# Refining a minibinder against a DUF1805 protein

The target was a DUF1805 domain-containing protein from unclassified Elusimicrobiota, possibly just one domain of it.

Target sequence: MRFEEIKVKNGKAWALEVGLKNGSLVMAYAKNGYVMCGYLNMATAEKLGDCAAVVRGVKNAEDLLKGRVVEVSAAASRRGIRPGMSGRAALSKMV

Its site combined largely hydrophobic strands (F3, W14, L16, V18, L25, M27, Y29, Y34), loops (M1, K12, K31, L40, N41) and a helix (T44, K47, L48). The binder, a 94-residue minibinder, met it mainly through helix 4, with support from helix 1.

Starting binder: MSKEEIEKIIKKMIKLVKDLIEAIASGKATPEYKEKTLKEIIEKAKKLGSKEVYDLAKLLLEISQKNNDEEEKLQLAGILHGKAVYFAHERLSQ

Co-folded model of the target and the binder:
Amino acid sequence: MRFEEIKVKNGKAWALEVGLKNGSLVMAYAKNGYVMCGYLNMATAEKLGDCAAVVRGVKNAEDLLKGRVVEVSAAASRRGIRPGMSGRAALSKMV
Amino acid sequence: MSKEEIEKIIKKMIKLVKDLIEAIASGKATPEYKEKTLKEIIEKAKKLGSKEVYDLAKLLLEISQKNNDEEEKLQLAGILHGKAVYFAHERLSQ
Repeated sequence: MRFEEIKVKNGKAWALEVGLKNGSLVMAYAKNGYVMCGYLNMATAEKLGDCAAVVRGVKNAEDLLKGRVVEVSAAASRRGIRPGMSGRAALSKMV
Repeated sequence: MSKEEIEKIIKKMIKLVKDLIEAIASGKATPEYKEKTLKEIIEKAKKLGSKEVYDLAKLLLEISQKNNDEEEKLQLAGILHGKAVYFAHERLSQ
């Protein structure tokens, strides 16, 4: 399990990597939301009212930050987060 | 409570969440372990005044008692970790 602070525009965020038998759970969090790998159940995030964005095909935090957002929650959409953004750009809108 | 006491409680709470994530991810978390660990997280969050960690930890405890969707529990535990870390950042930077 790896955990590290990452720098984003206008604030601080943290990345979490958890080794699984067949891959990794990868997440990055800021004050007001998170970006997550394909393990994210968007329905769960919507039920919580969370600002959440999904990036697929990631093995580590760098992939998550460089990858493209493919899905966003309603709360994320209200913050101007859109599919096609990088994970880092999405995360910077969550600070 | 002193800043040093607050920091110790925060570090313990975050370690408990980290240990919970690893136990769920490895398939080694028994229902009893999840319940005990989440109750400890809840107690510490209440002592610290962390509403977001408290509320989510209570939700995860309720879910852990009712269903067997380990992926949902892992997702919620990951979110819980993020909330705990952000609380620590805000509380300890004052």

All structures and binding effects here were computed, not measured. Each design was made from, and compared with, the best one so far: the incumbent.

## 1. G78F

Binder G78, in helix 4, had only a backbone hydrogen bond to target Y29. Given G78F, the variant was expected to surpass the starting binder, and it became the incumbent. The ring lay against target L16, V18, L25 and M27, probably covering hydrophobic surface that glycine had left bare.

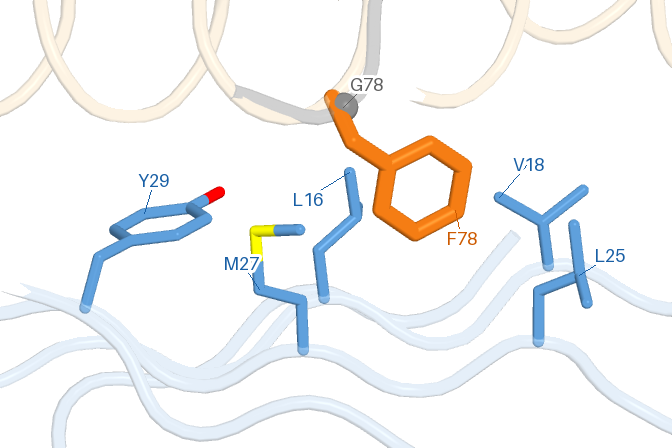
G78F beside target L16, V18, L25, M27 and Y29, with the old side chain gray, the new one orange and target residues blue. Dashes in these pictures mark polar contacts in a single prediction; a bond that most other predictions lack is treated as absent in the text.

## 2. H81L

Binder H81, a turn further along, touched target F3 and L16 and hydrogen-bonded to Y29. With H81L, predicted binding dropped, and the incumbent stayed. Leucine kept only L16. In this setting, next to binder F78, it apparently offered nothing to offset the lost hydrogen bond and F3 contact.

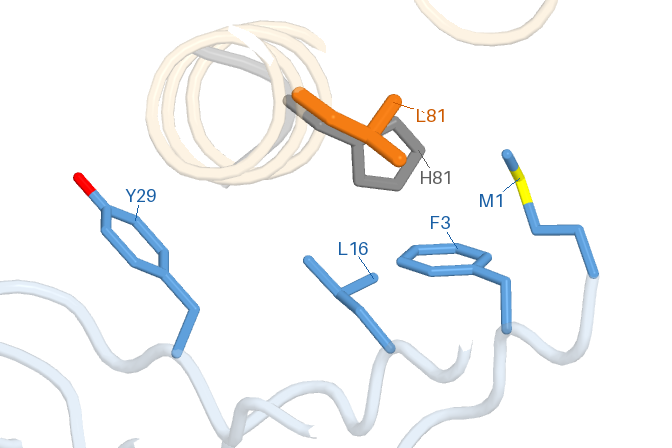
H81L with target M1, F3, L16 and Y29.

## 3. L74K/F78L

Binder L74 rested on target L25, beside the patch that F78 covered. When L74K/F78L was introduced, modelled binding declined steeply. K74 still reached L25, while L78 gave up V18 and picked up L40. A charge beside hydrophobic surface may have been costly, though the smaller side chain at 78 could have shared the blame.

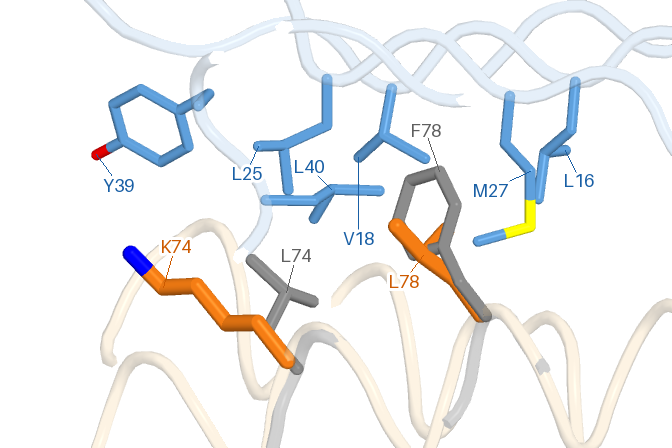
L74K/F78L with target L16, V18, L25, M27, Y39 and L40.

## 4. Y86L/H89A

Late in helix 4, binder Y86 touched target K31, and H89 touched K12 and W14. The Y86L/H89A variant brought no clear predicted gain or loss and was not kept. L86 met W14, A30 and K31, whereas A89 held only W14. Broader contact at one position may have balanced thinner contact at the other.

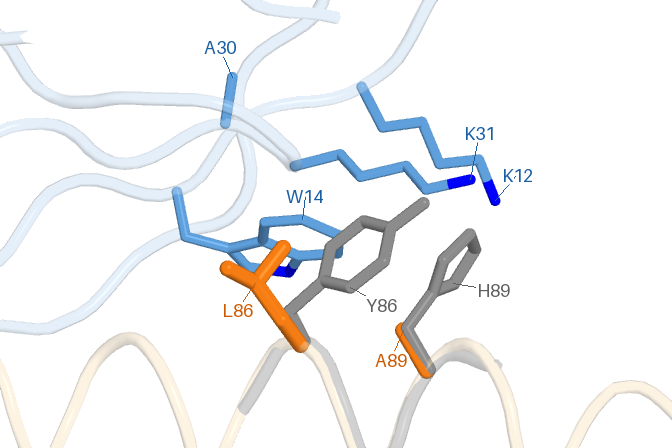
Y86L/H89A with target K12, W14, A30 and K31.

## 5. A25L/V85I

Binder A25, in helix 1, grazed target V18 and L20, while V85 sat against F3 and W14. Judged against the incumbent, A25L/V85I conferred diminished predicted binding. The new leucine reached V18, but binder I21 lost its hold there, and I85 found no new partner. The added bulk seemed to displace contacts more than extend them.

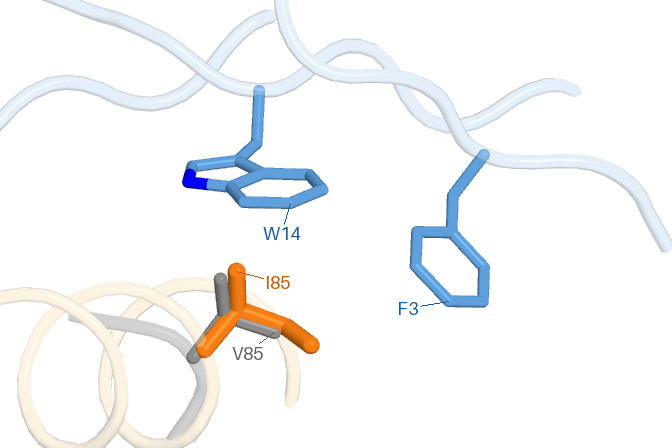
V85I with target F3 and W14.

## 6. Q75K/L76R/F78M

Binder Q75 touched target L40, N41 and T44 and hydrogen-bonded to the N41 backbone. L76 touched T44 and L48, and F78 covered the strand patch. Given Q75K/L76R/F78M, the variant was expected to fall far short of the incumbent. It could not be placed reliably on the target. Two new positive charges near target K47 were plausible culprits, but no replacement was tested alone.

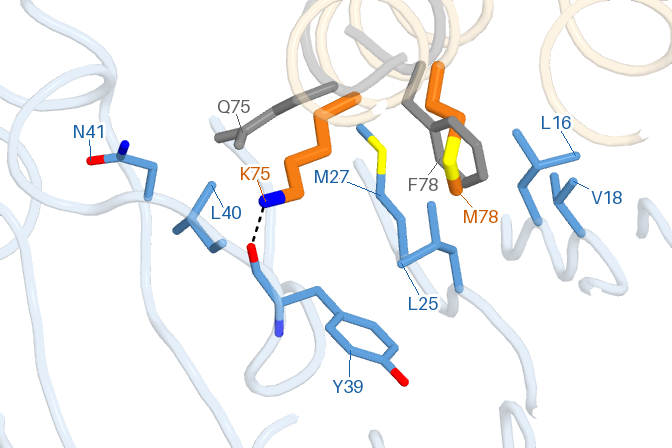
Q75K and F78M with target L16, V18, L25, M27, Y39, L40 and N41.

## 7. E72W/F78M/G82Y

Binder E72 had formed a salt bridge with target K47, F78 lay on the strands, and G82 only brushed Y29. With E72W/F78M/G82Y, computed binding dropped. W72 hydrogen-bonded to T44, and M78 kept the partners of phenylalanine. Y82 reached M27, Y29, G33 and Y34 and bonded to the backbone of A30, K31 and G33. However, binder L76 lost T44 and L48. That loss and the missing salt bridge may have outweighed the new contacts.

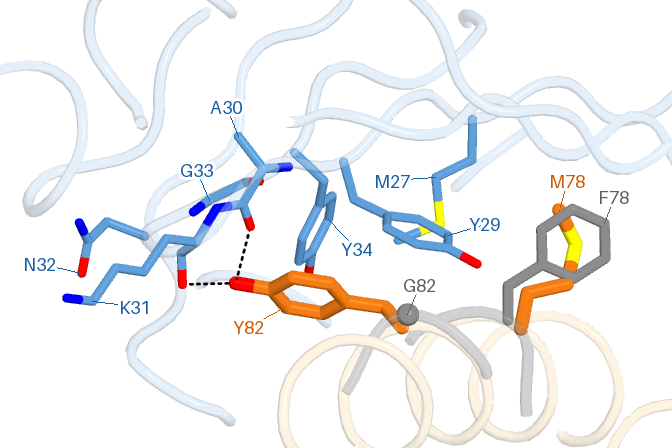
F78M and G82Y with target M27, Y29, A30, K31, N32, G33 and Y34.

## 8. H81Y/E90Y

Binder H81 still engaged target F3, L16 and Y29, while E90 was only marginally in contact with K31. When H81Y/E90Y was introduced, predicted binding declined sharply. Y81 met M1 and L16 but lost F3 and the Y29 hydrogen bond, and Y90 found no lasting partner. Tyrosine may have been too large at 81, and removing an acid near K31 may have added to the cost.

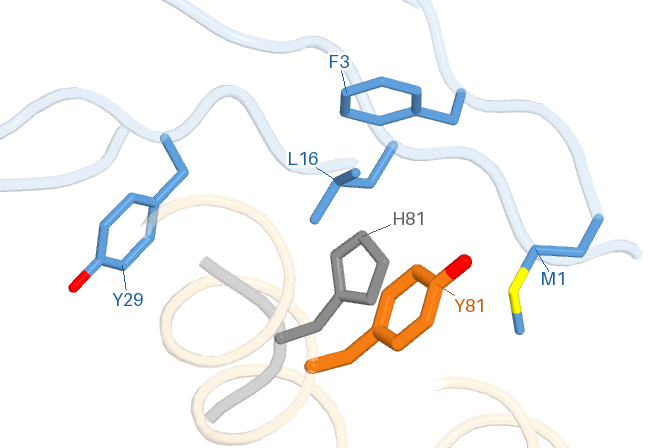
H81Y with target M1, F3, L16 and Y29.

## 9. I21T/E90R

Binder I21, in helix 1, lay against target M1 and V18, and E90 sat at the edge of K31. The I21T/E90R variant was predicted to bind far worse and was dropped. T21 kept only M1, and R90 made no stable contact. Both lost hydrophobic cover and a positive charge near K31 could have contributed.

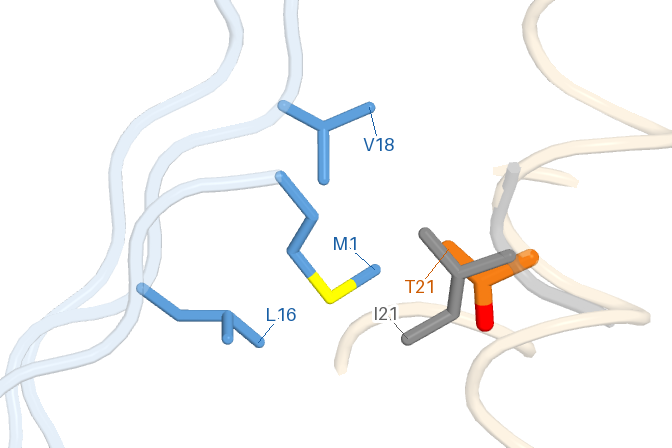
I21T with target M1, L16 and V18.

## 10. G82F

Binder G82 had little contact beyond a light touch on target Y29. Judged against the incumbent, G82F conferred essentially no change in predicted binding and was not retained. The ring met Y29, A30, K31 and Y34, while binder I79 lost M27. There seemed to be room for an aromatic here, but little reward for it.

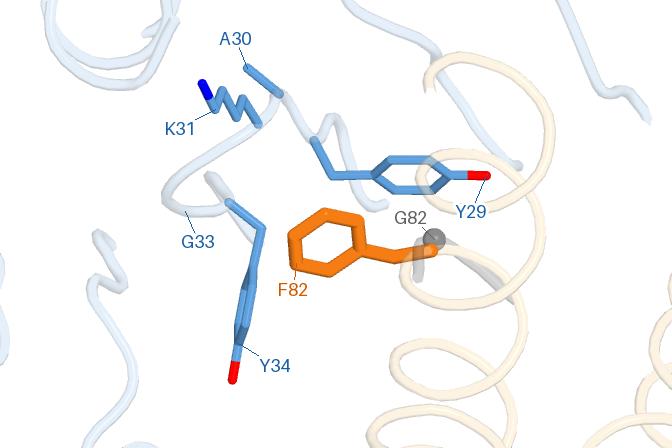
G82F with target Y29, A30, K31, G33 and Y34.

## 11. L59M/L74Y/Q75V

Binder L59, in helix 3, skimmed target L48. L74 rested on L25, and Q75 was anchored at L40, N41 and T44. Given L59M/L74Y/Q75V, the variant was expected to fall well below the incumbent, and its binding mode was uncertain. Valine cannot make glutamine's side-chain hydrogen bonds, and tyrosine may have crowded position 74, but the effects could not be separated.

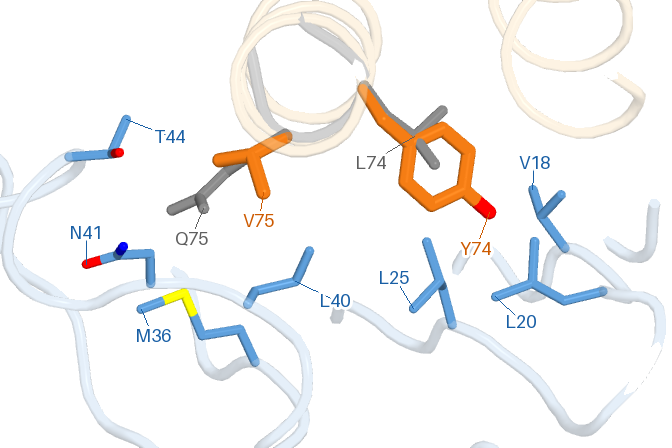
L74Y and Q75V, with the variant laid onto the earlier design's pose, beside target V18, L20, L25, M36, L40, N41 and T44.

## 12. F78A/H81L

Binder F78 covered target L16, V18, L25 and M27, while H81 touched F3 and L16 and bonded to Y29. With F78A/H81L, predicted binding rose, making this the new incumbent. A78 touched L25 and restored the backbone hydrogen bond to Y29. L81 met both F3 and L16. In helix 1, K18 gained target F3, and E22 bonded to the M1 backbone.

H81L had been unfavorable in design 2, which differed from this one only in having phenylalanine at 78. The smaller alanine probably let the helix settle so that leucine could reach F3. A replacement that fares poorly beside one neighbor can suit another.

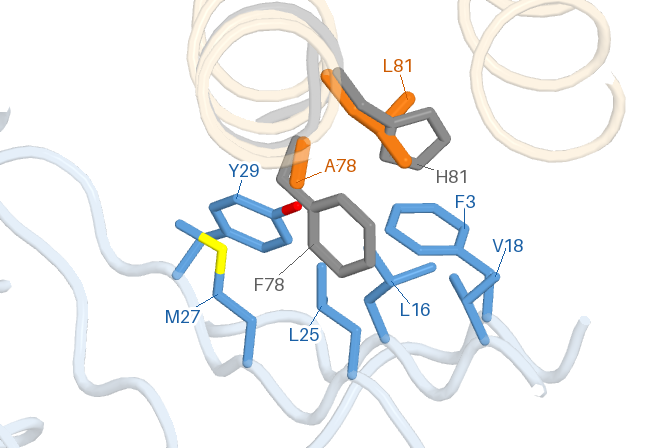
F78A/H81L with target F3, L16, V18, L25, M27 and Y29.

## 13. E70D

Binder E70, in helix 4, had no persistent contact with the target. When E70D was introduced, modelled binding declined steeply. D70 had no partner either, yet binder I21 lost target M1, Q75 lost T44, and A78 lost its bond to Y29. Local contacts did not explain this, though aspartate's weaker preference for helices might have mattered.

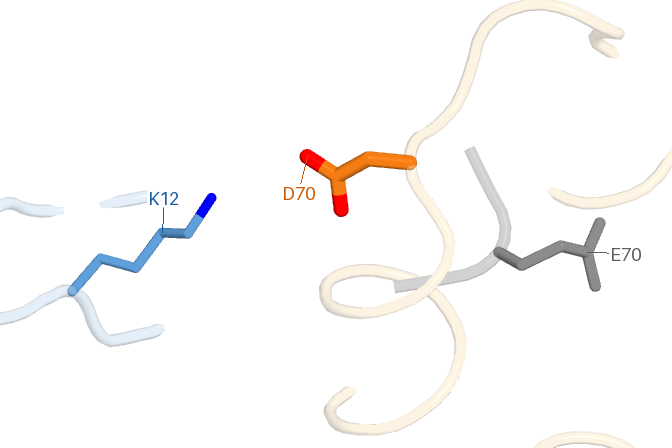
E70D, with the old binder laid onto the new pose and target K12 drawn.

## 14. V85A/Y86D/H89Y

Binder V85 touched target F3 and W14. Y86 touched W14, A30 and K31 and bonded to the K12 backbone, while H89 lay against K12 and W14. The V85A/Y86D/H89Y variant was predicted to bind better and became the incumbent. A85 and Y89 kept their predecessors' partners, and D86 formed a salt bridge with K31 while still touching W14. Charge pairing and a larger ring beside W14 were plausible benefits, but no single replacement could be credited.

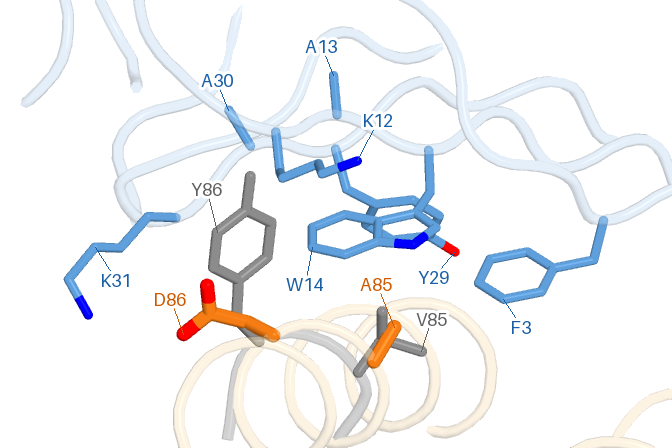
V85A and Y86D with target F3, K12, A13, W14, Y29, A30 and K31.

## 15. A88I

Binder A88, also in helix 4, did not consistently touch the target. Judged against the incumbent, A88I conferred diminished predicted binding. Isoleucine found no target partner, and binder D86 lost W14. The branched side chain may have disturbed the binder's own packing, but the contacts left the cause unclear.

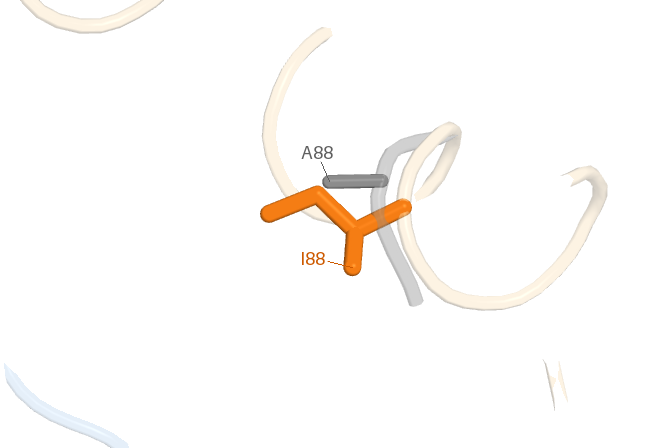
A88I, with no target residue close enough to be drawn.

## 16. Y89E

Binder Y89 lay against target K12 and W14. Given Y89E, the variant was expected to fall short of the incumbent. Glutamate kept both partners and added a salt bridge to K12, while binder D86 lost W14. An exposed ion pair probably could not make up for an aromatic ring beside tryptophan.

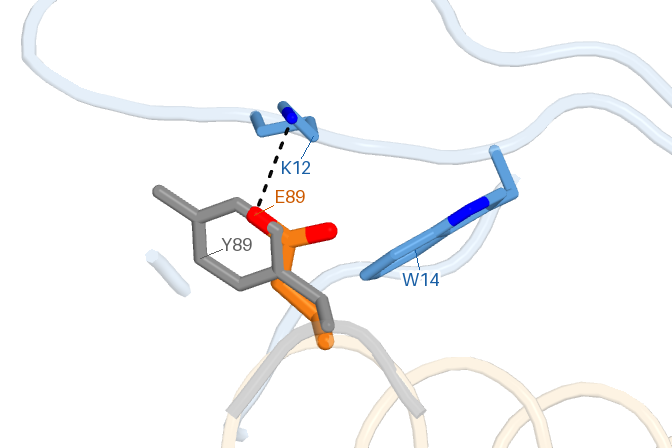
Y89E with target K12 and W14.

## 17. K18N/L74A/Y89I

Binder K18 touched target M1 and F3, L74 touched L25, and Y89 touched K12 and W14. With K18N/L74A/Y89I, predicted binding dropped greatly, and no dependable bound arrangement emerged. Shrinking side chains at three separate parts of the interface may have removed too much support, though their shares were unknown.

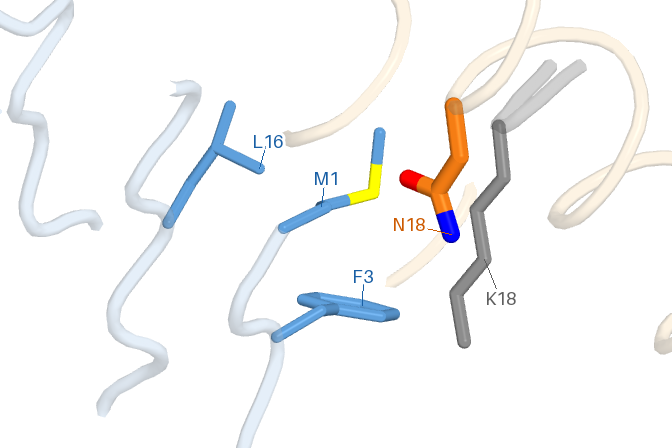
K18N with target M1, F3 and L16.

## The resulting binder

Design 14 was the best overall, with a confidently modelled interface and far better predicted binding than the start. It carried G78A/H81L/V85A/Y86D/H89Y.

Final binder: MSKEEIEKIIKKMIKLVKDLIEAIASGKATPEYKEKTLKEIIEKAKKLGSKEVYDLAKLLLEISQKNNDEEEKLQLAAILLGKAADFAYERLSQ

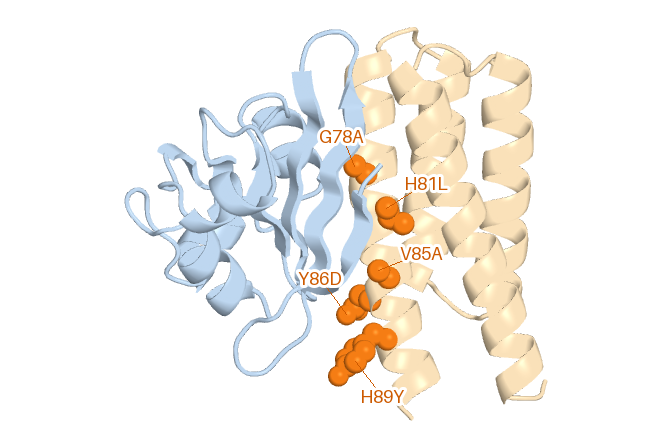
The whole final complex, with the target pale blue, the binder pale orange and side chains that differ from the start as orange spheres.

## What the predictions favor for this target

The predictions favored a helix lying along the target's hydrophobic strands, with neighboring side chains sized together. At the center, the best combination was a small binder A78, its backbone bonded to target Y29, with L81 against F3 and L16. Further along, they favored a small A85 near F3 and W14, acidic D86 and E90 facing K31, and aromatic Y89 against K12 and W14.

Elsewhere the best design kept binder L74 on target L25, Q75 bonded to the N41 backbone, and hydrophobic L76 and I79 on L48 and Y34. From helix 1, K18, I21 and E22 covered target M1, F3 and V18. Every design that altered 74 or 75 was predicted to be far worse, although each carried other replacements too.

The predictions argued against pairing F78 with L81 and against trading the ring at 89 for an acid. Less certainly, they disfavored positive charge at 74 to 76 or at 90. Added bulk at 82 brought contacts without a predicted gain, and even positions away from the interface were sensitive, with glutamate preferred to aspartate at 70 and alanine to isoleucine at 88.